# Mutating a nanobody against the chaperone Skp

The target was the bacterial molecular chaperone Skp.

Target sequence: MRGFMIPLMALLVSACASSGPRVGVIQVKVVMDESPWALGQVEALKKEISSREKILDEKCVEPLKKVEARLQELLDRPDADEEKSSVIMTKRQMYDGCVVMRSQMQDEISRIRDKFISDLMTKISDGAGIVAKRRKLDLVLLHQQQGPVVWSGPRVDITGEVKKLMDTEP

Starting nanobody, numbered sequentially along the chain: QVQLVQSGGGLVQAGGSLRLSCAASVRSSVVLRMGWYRQAPGKQRELVADILSFGTTNYADSGKGRFTISRDNAKNTVYLQMNRLKPEDTAVYYCHADRFSLTNTDAWGQGTQVTVSS

Predicted starting complex, target first:
Amino acid sequence: MRGFMIPLMALLVSACASSGPRVGVIQVKVVMDESPWALGQVEALKKEISSREKILDEKCVEPLKKVEARLQELLDRPDADEEKSSVIMTKRQMYDGCVVMRSQMQDEISRIRDKFISDLMTKISDGAGIVAKRRKLDLVLLHQQQGPVVWSGPRVDITGEVKKLMDTEP
Amino acid sequence: QVQLVQSGGGLVQAGGSLRLSCAASVRSSVVLRMGWYRQAPGKQRELVADILSFGTTNYADSGKGRFTISRDNAKNTVYLQMNRLKPEDTAVYYCHADRFSLTNTDAWGQGTQVTVSS
């Protein structure tokens, strides 16, 4: 045994210690939940949505409520046909304009969200490149829901290092 | 902020009629568009009819002439009267409302089964 086990054990230890590609994994959810930069971007997006919701309420929802209330007052009056027709036309025109305004605001918000995702991926990629050079990694993968990485252990996890680089980079 | 509670539906013989009802529970939002969608097994959900708060209606071709949508703005309730029902009208019917907001714009009812036997 002794000679055979020693060469076999040395070969197995050497193969395990020096073989295979070196891999890093980044937990995207952790970056999103814990990076001050990412949290700041999410908060900025919430403010952009909230300010536009307020404008939509003031310019569309409240005026349409008033026009609807006027139309309801007129529905039971047979002597109000001309005013009723005028109010209906006004309501339609206001509604059509408000649908366009909402669509434009939705497009603006979508573009802001897309830029945040793009900037996030750039920051992650830049940080991953720095960590990969320092650790001599051959590959870095993203772990995210519904992605190809099902599980990763703590020894390949470089999330903390990448997050630190993102938070200190202007 | 908008809950939709449906009623009506069930089993009926071909040529029969059913009336679907959907009440919106609104707190501070204006519900400007309400309507009905349906989903048959293995098919995508499709529009049946919708109605604006000022009375303008829109009907899908499949139910045009047989289905009538109406709305009670005071109760925020929409109705779908379905006449001369055919087996191909068999589906789960969903009430829909446009919340008129930037996010979470669509509200859906729980669905009700309509089954038309031949």
């Amino acid at each position: 045994m002794r000679g055979f086990m020693i060469p076999l054990m040395a070969l197995l230890v050497s193969a395990c210690a020096s073989s295979g590609p070196r891999v890093g994994v980044i937990q995207v959810k952790v970056v999103m939940d814990e990076s001050p930069w990412a949290l700041g971007q999410v908060e900025a997006l919430k403010k952009e949505i909230s300010s536009r919701e307020k404008i939509l309420d003031e310019k569309c929802v409240e005026p349409l409520k008033k026009v609807e209330a006027r139309l309801q007052e007129l529905l039971d009056r047979p002597d109000a046909d001309e005013e009723k027709s005028s109010v209906i036309m006004t309501k339609r025109q206001m509604y059509d304009g408000c649908v366009v305004m909402r669509s434009q605001m939705q497009d603006e918000i979508s573009r802001i969200r897309d830029k945040f995702i793009s900037d996030l991926m750039t920051k992650i990629s830049d940080g991953a490149g720095i960590v990969a050079k320092r650790r001599k990694l051959d590959l870095v993968l993203l772990h995210q829901q519904q992605g190809p990485v099902v599980w990763s252990g703590p020894r390949v996890d470089i999330t903390g290092e990448v997050k630190k680089l993102m938070d200190t980079e202007p | 902020q908008v809950q939709l509670v449906q009623s009506g539906g069930g089993l009926v013989q071909a040529g029969g009629s059913l009336r679907l009802s959907c009440a919106a529970s609104v707190r501070s939002s204006v519900v400007l568009r309400m309507g009905w969608y349906r989903q048959a097994p293995g098919k995508q959900r499709e529009l049946v009819a919708d109605i604006l708060s000022f009375g303008t209606t829109n009907y899908a071709d499949s139910g045009k002439g047989r289905f009538t949508i109406s709305r009670d703005n005071a109760k925020n309730t929409v109705y779908l009267q379905m006449n001369r029902l055919k087996p191909e009208d068999t589906a789960v019917y969903y009430c829909h409302a446009d919340r008129f907001s930037l996010t979470n714009t669509d509200a859906w009812g729980q669905g009700t089964q309509v089954t038309v036997s031949s």

Every structure and every effect on binding described here was computed, not measured.

## CDR2 and the base of CDR3

The first mutant, p.Thr56Pro with p.Asp98Glu, was predicted to be a weaker binder than the starting design, which remained the running best. In CDR2, Thr56 had hydrogen-bonded to target Arg92, whereas proline, lacking a hydroxyl, made no lasting contact. In CDR3, Glu98 preserved the salt bridge to target Arg102. Binder Arg33 and Leu52 also let go of target Tyr95, and binder Thr103 of target Ile49. Either mutation could have been responsible.

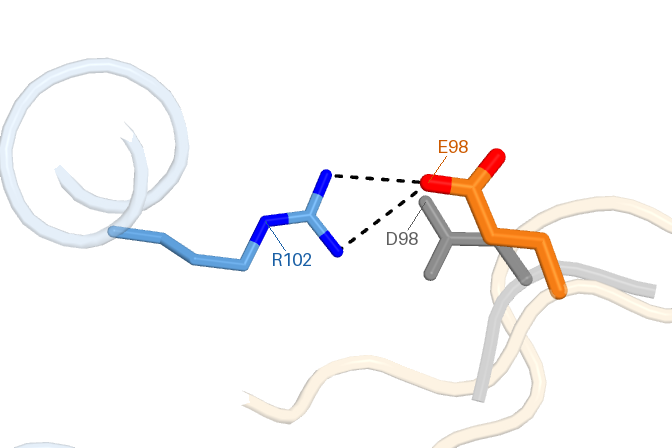
The p.Asp98Glu mutation beside target Arg102, with the old side chain in gray, the new one in orange and the target in blue. Here and below, any dashes link polar atoms that lie close in one sampled model; the text goes by what most predictions agree on, which may be fewer bonds.

## The CDR3 tip and CDR1

With p.Leu102Tyr, predicted binding suffered badly. This CDR3 leucine had nestled among target Arg52, Glu53, Leu56, Arg102 and Met105, its backbone hydrogen-bonded to Glu53 and Gln106. The tyrosine mutant could not be placed reliably, probably because the site had no room for a larger, rigid ring.

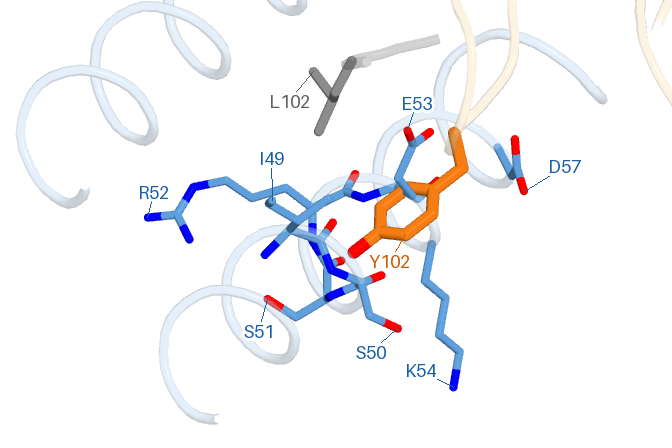
The p.Leu102Tyr mutant overlaid on the earlier pose, near target Ile49, Arg52 and Glu53.

Predicted binding for p.Val30Thr was about equal to that of the running best. In CDR1, valine had touched target Val61 and Lys65, and the similarly shaped but more polar threonine kept only Lys65. A backbone hydrogen bond from binder Ser28 to that lysine also disappeared, apparently at little cost. Valine stayed.

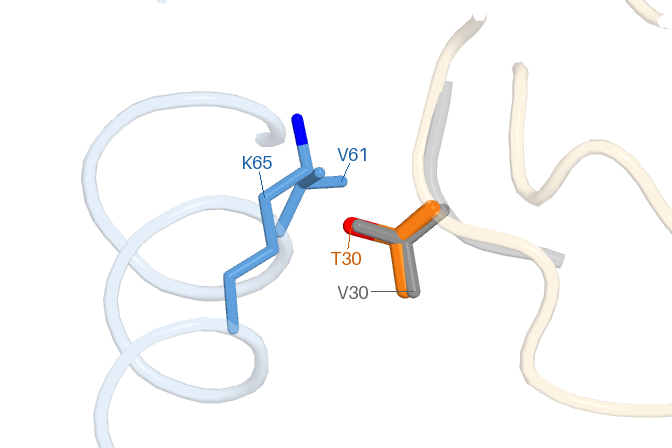
The p.Val30Thr mutation with target Val61 and Lys65.

Modelled binding strength for p.Ser101Arg seemed higher than for the running best, and the mutation was carried forward. Serine at this CDR3 position had only grazed the target. Arginine lay against target Glu53 and formed salt bridges with both Glu53 and Asp57. A few contacts elsewhere came and went, but the likely benefit was a long, positive side chain reaching two acids one helical turn apart.

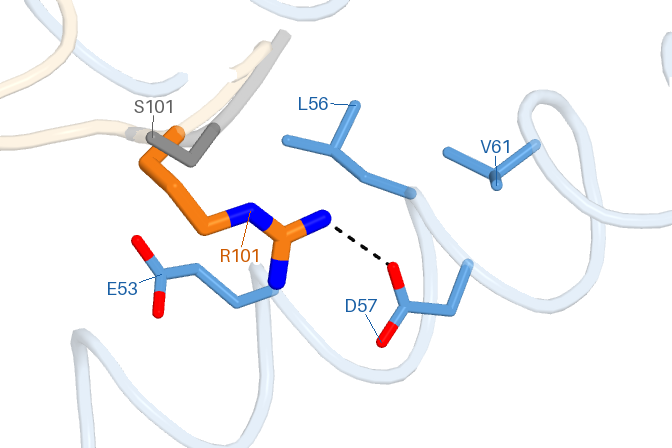
The p.Ser101Arg mutation with target Glu53, Leu56 and Asp57.

My read on the prediction for p.Ser29Gln was no real difference. Neither serine nor the longer glutamine held a consistent target contact from this CDR1 position, so there was little to gain or lose directly. Serine was retained.

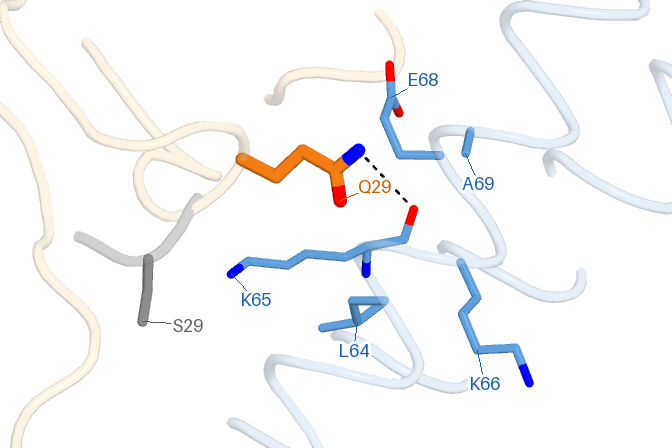
The p.Ser29Gln mutation near target Lys65 and Glu68, with the old binder overlaid on the new pose.

For p.Thr103Val, the computed strength of binding stayed about the same. The CDR3 threonine had been skimming target Ile49 and Glu53, and swapping its hydroxyl for a methyl let it settle against Ile49. That small hydrophobic contact brought no clear benefit, and the mutation was not kept.

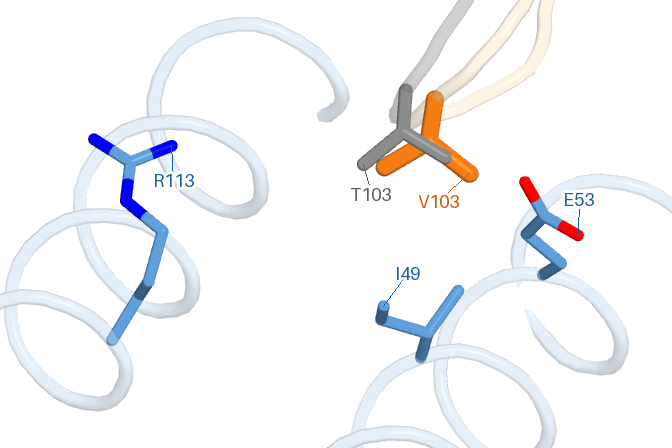
The p.Thr103Val mutation with target Ile49, Glu53 and Arg113.

## The hydrophobic middle of the interface

The p.Phe100Leu mutant was a stronger predicted binder and became the running best. In CDR3, phenylalanine had rested on target Cys60, Cys98, Val99 and Arg102. Leucine kept Cys60 and Arg102 but traded the others for target Leu56 and Val61, suggesting that a smaller, branched side chain fitted this aliphatic patch better. Binder Ser53 and Arg99 gained backbone hydrogen bonds to target Lys91 and Arg102, respectively, while binder Arg33 and Thr105 lost their hydrogen bonds to the target.

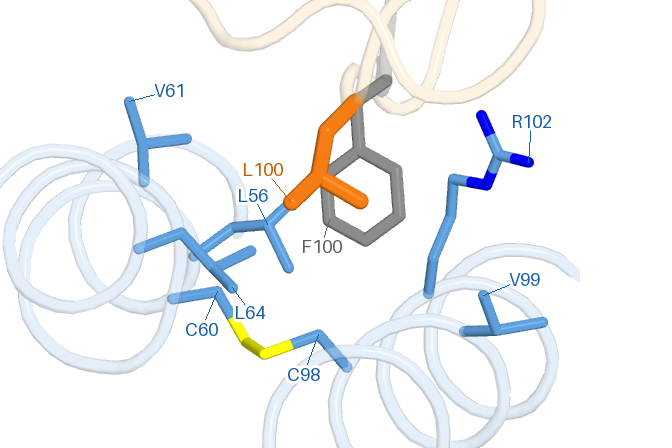
The p.Phe100Leu mutation among target Leu56, Cys60, Val61, Cys98 and Arg102.

With p.Leu32Thr and p.Phe54Ser together, predicted binding suffered. Thr32 in CDR1 still met target Tyr95, as leucine had. In CDR2, however, Phe54 had leaned on target Arg92 and Tyr95, and serine merely brushed Arg92. The neighboring backbone bond from binder Ser53 to target Lys91 went too. Lost nonpolar surface was a plausible cause, though neither mutation was tested alone.

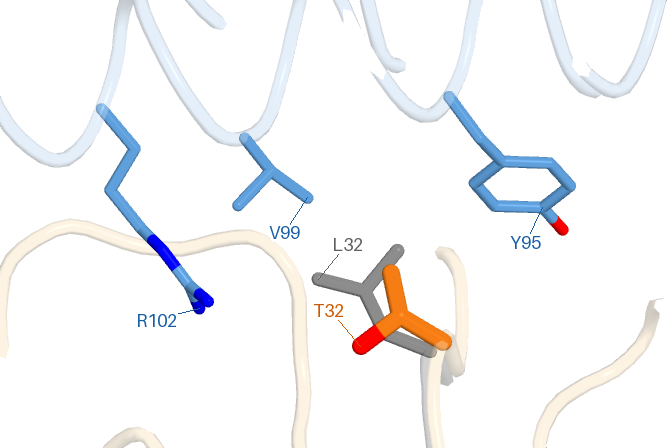
The p.Leu32Thr mutation with target Tyr95, Val99 and Arg102.

## CDR3 along the acidic helix face

Predicted binding for p.Arg101Asn with p.Leu102Asn was far worse than that of the running best. No dependable bound arrangement emerged. Short, neutral asparagines presumably replaced neither the arginine's salt bridges to target Glu53 and Asp57 nor the leucine's hydrophobic fit against target Leu56 and Met105.

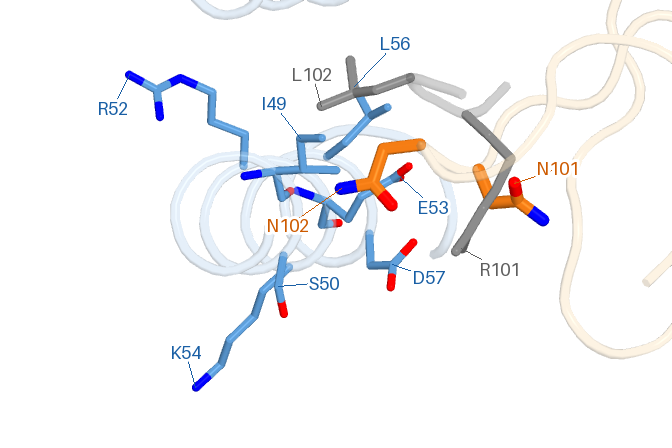
The p.Arg101Asn and p.Leu102Asn mutant overlaid on the earlier pose, near target Arg52, Glu53, Leu56 and Asp57.

Tried again in the Leu100 background, p.Thr103Val seemed level with the running best in modelled binding strength. This time threonine already sat against target Ile49, and the similarly sized valine simply did the same. Threonine stayed.

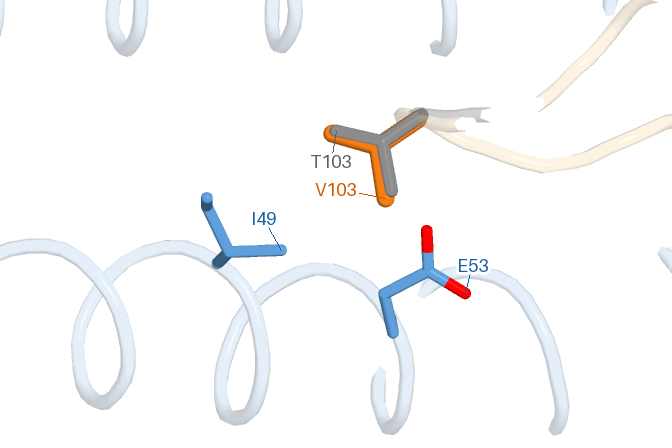
The p.Thr103Val mutation beside target Ile49 and Glu53.

My read on p.Ser53Gln with p.Arg101Leu was a large loss in predicted affinity. Binder Ser53 had made a backbone hydrogen bond to target Lys91, and binder Arg101 had paired with target Glu53 and Asp57. Leucine could not supply that charge, but the mutant's position on Skp was too uncertain to show what glutamine did.

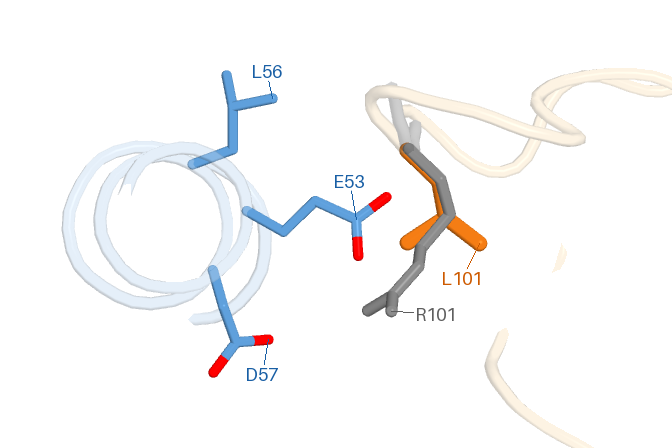
The p.Arg101Leu mutation with target Glu53, Leu56 and Asp57.

For p.Ser29Asn with p.Leu100Thr, the computed strength of binding shrank sharply, and no trustworthy complex was found. Binder Ser29 had hardly reached the target, while Leu100 had covered target Leu56, Cys60, Val61 and Arg102. I suspected that threonine was too short and polar for that patch, although the CDR1 mutation may also have contributed.

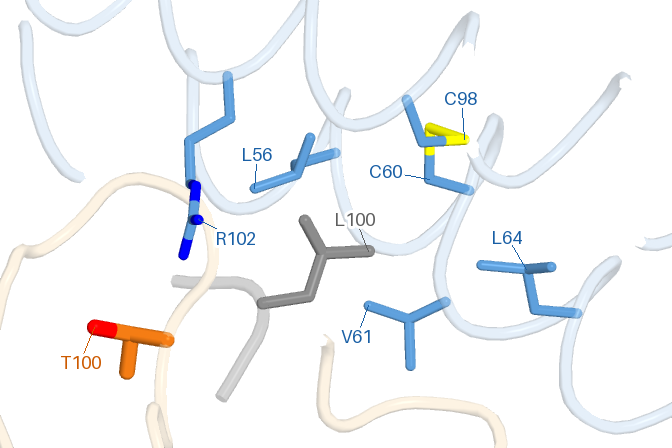
The p.Leu100Thr mutation overlaid on the earlier pose, among target Leu56, Cys60, Val61 and Arg102.

The reversion p.Arg101Ser was a weaker predicted binder than the running best. Serine made only glancing contact, so the salt bridges to target Glu53 and Asp57 vanished. Binder Leu102 also lost its backbone bond to target Gln106. Arginine was thus favored over serine with either phenylalanine or leucine at binder position 100.

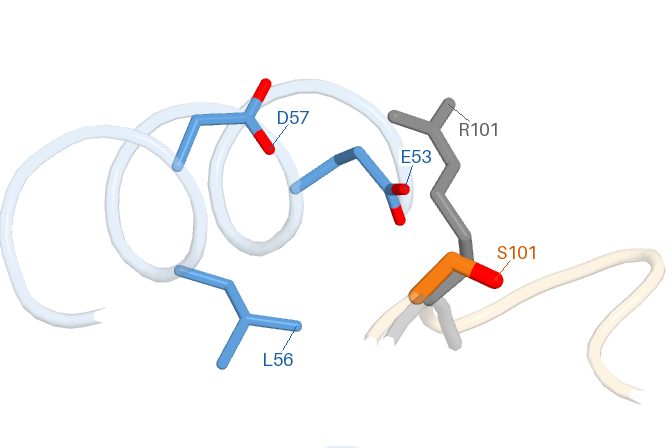
The p.Arg101Ser mutation with target Glu53, Leu56 and Asp57.

With p.Arg101Asp, predicted binding suffered severely, and the nanobody had no well-defined placement. Where serine had simply removed the attraction to target Glu53 and Asp57, aspartate would have faced them with a like charge. Repulsion probably explained the larger loss.

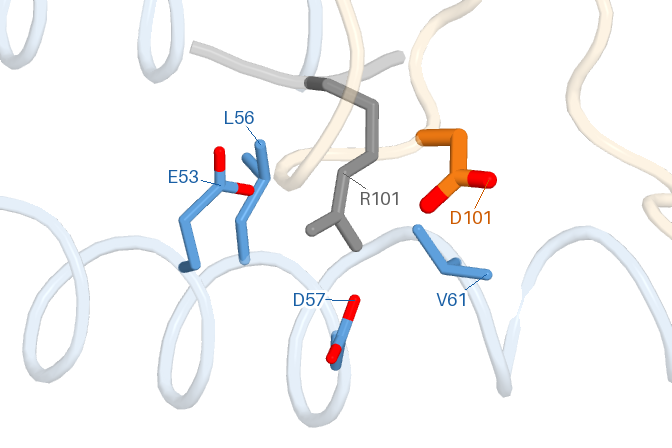
The p.Arg101Asp mutant overlaid on the earlier pose, near target Glu53, Leu56 and Asp57.

## CDR2 at target Lys91, Arg92 and Tyr95

Predicted binding for p.Leu52Thr with p.Phe54Val was better than that of the running best, and both mutations were kept. Thr52 maintained leucine's contact with target Tyr95. Val54 held on to target Arg92 and Tyr95, as phenylalanine had, and added contact with Lys91 and a backbone hydrogen bond to Arg92. Smaller side chains may have let CDR2 sit closer to the helix, but the gain could only be assigned to the pair.

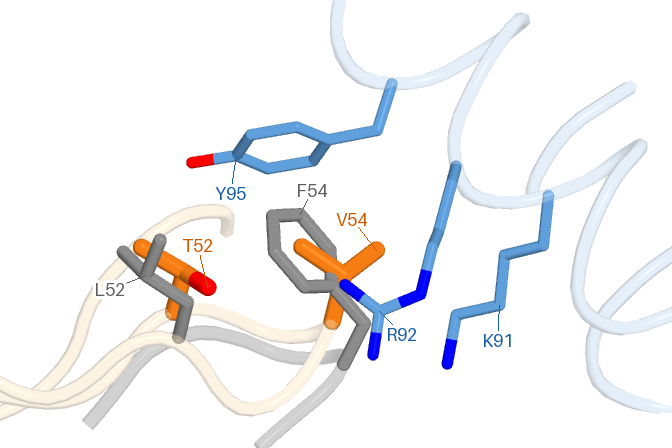
The p.Leu52Thr and p.Phe54Val mutations with target Lys91, Arg92 and Tyr95.

## Across the three loops

Modelled binding strength for p.Leu102Tyr, repeated in this background, seemed far lower than for the running best. Leucine had still occupied its site beside target Leu56 and Met105, and tyrosine again left the complex unresolved. The intervening mutations had apparently made no room for the ring.

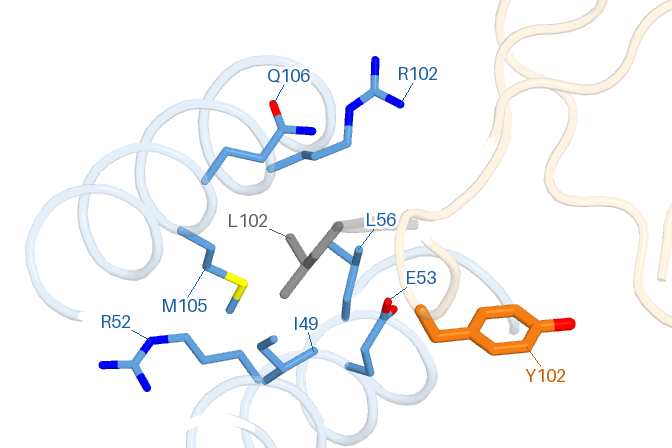
The p.Leu102Tyr mutant overlaid on the earlier pose, among target Arg52, Glu53, Leu56, Met105 and Gln106.

My read on p.Ser29Val was a large loss in predicted affinity. Serine had only brushed target Val61 and Lys65, yet the valine mutant could not be positioned with any certainty. The contacts did not explain this. Since glutamine had been tolerated earlier, valine's branching next to the backbone may have disturbed the shape of CDR1.

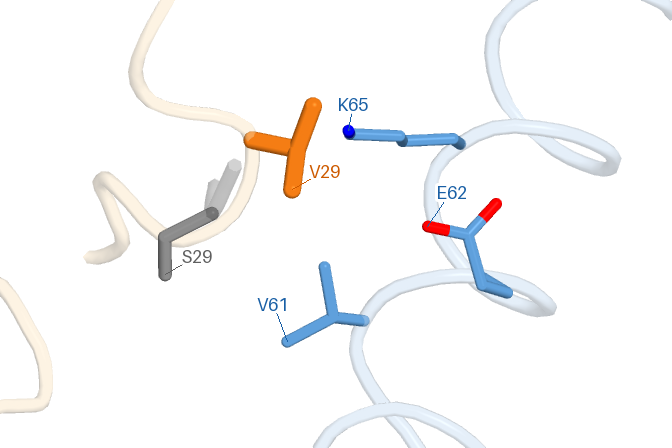
The p.Ser29Val mutant overlaid on the earlier pose, near target Val61, Glu62 and Lys65.

For p.Leu32Phe with p.Val54Gln, the computed strength of binding shrank greatly. Phe32 touched target Tyr95 as leucine had, but Gln54 only grazed target Lys91 and Arg92, giving up valine's packing and backbone bond. Binder Thr52, Ser53 and Asn73 also lost their respective contacts with target Tyr95, Lys91 and Glu68. Either larger side chain could have pushed CDR2 off the helix.

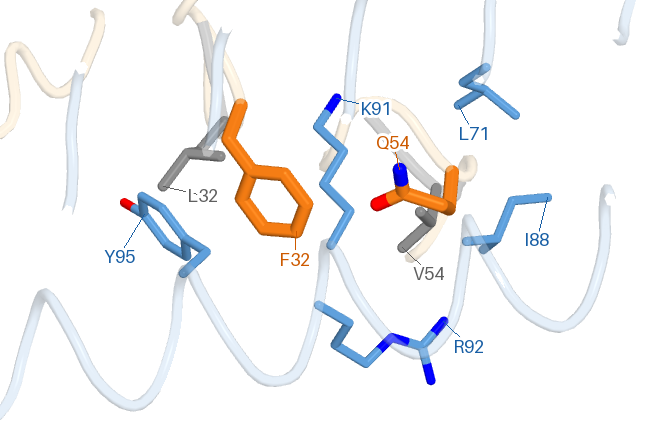
The p.Leu32Phe and p.Val54Gln mutations near target Lys91, Arg92 and Tyr95, with the old binder overlaid on the new pose.

## The interface as a whole

The best design overall carried p.Leu52Thr, p.Phe54Val, p.Phe100Leu and p.Ser101Arg, and it was predicted to bind far better than the start.

Final nanobody: QVQLVQSGGGLVQAGGSLRLSCAASVRSSVVLRMGWYRQAPGKQRELVADITSVGTTNYADSGKGRFTISRDNAKNTVYLQMNRLKPEDTAVYYCHADRLRLTNTDAWGQGTQVTVSS

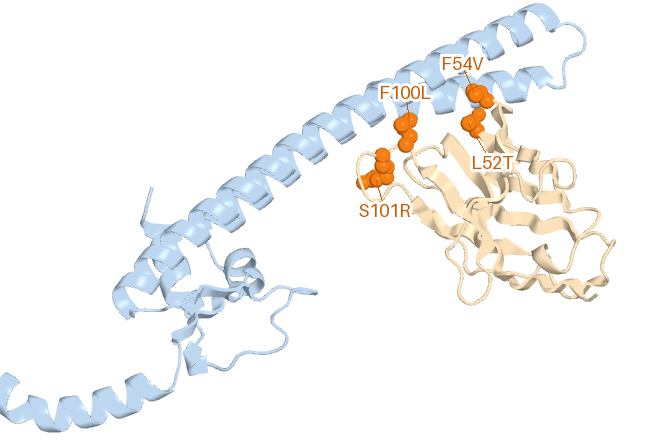
The final complex, with Skp in pale blue, the nanobody in pale orange and the side chains that differ from the start as orange spheres.

The predictions favored a CDR3 with a positive charge between two leucines. Binder Leu100 covered target Leu56, Cys60 and Val61, and binder Leu102 fitted beside target Leu56 and Met105. Between them, Arg101 formed a salt bridge with target Glu53, and in earlier designs with Asp57 too. Binder Asp98 paired with target Arg102, although the need for that charge was never tested.

Around target Tyr95, the predictions favored leucine at binder position 32 and a compact CDR2, with threonine at 52 and a small hydrophobic valine at 54. Those preferences all came from paired mutations. Binder positions 30 and 103 accepted either valine or threonine.

On the binder, the predictions argued most directly against tyrosine at 102, loss or reversal of the charge at 101, and valine at 29. Polar replacements at 54, 100 and 102 also looked worth avoiding, though apart from that tyrosine they appeared only in double mutants.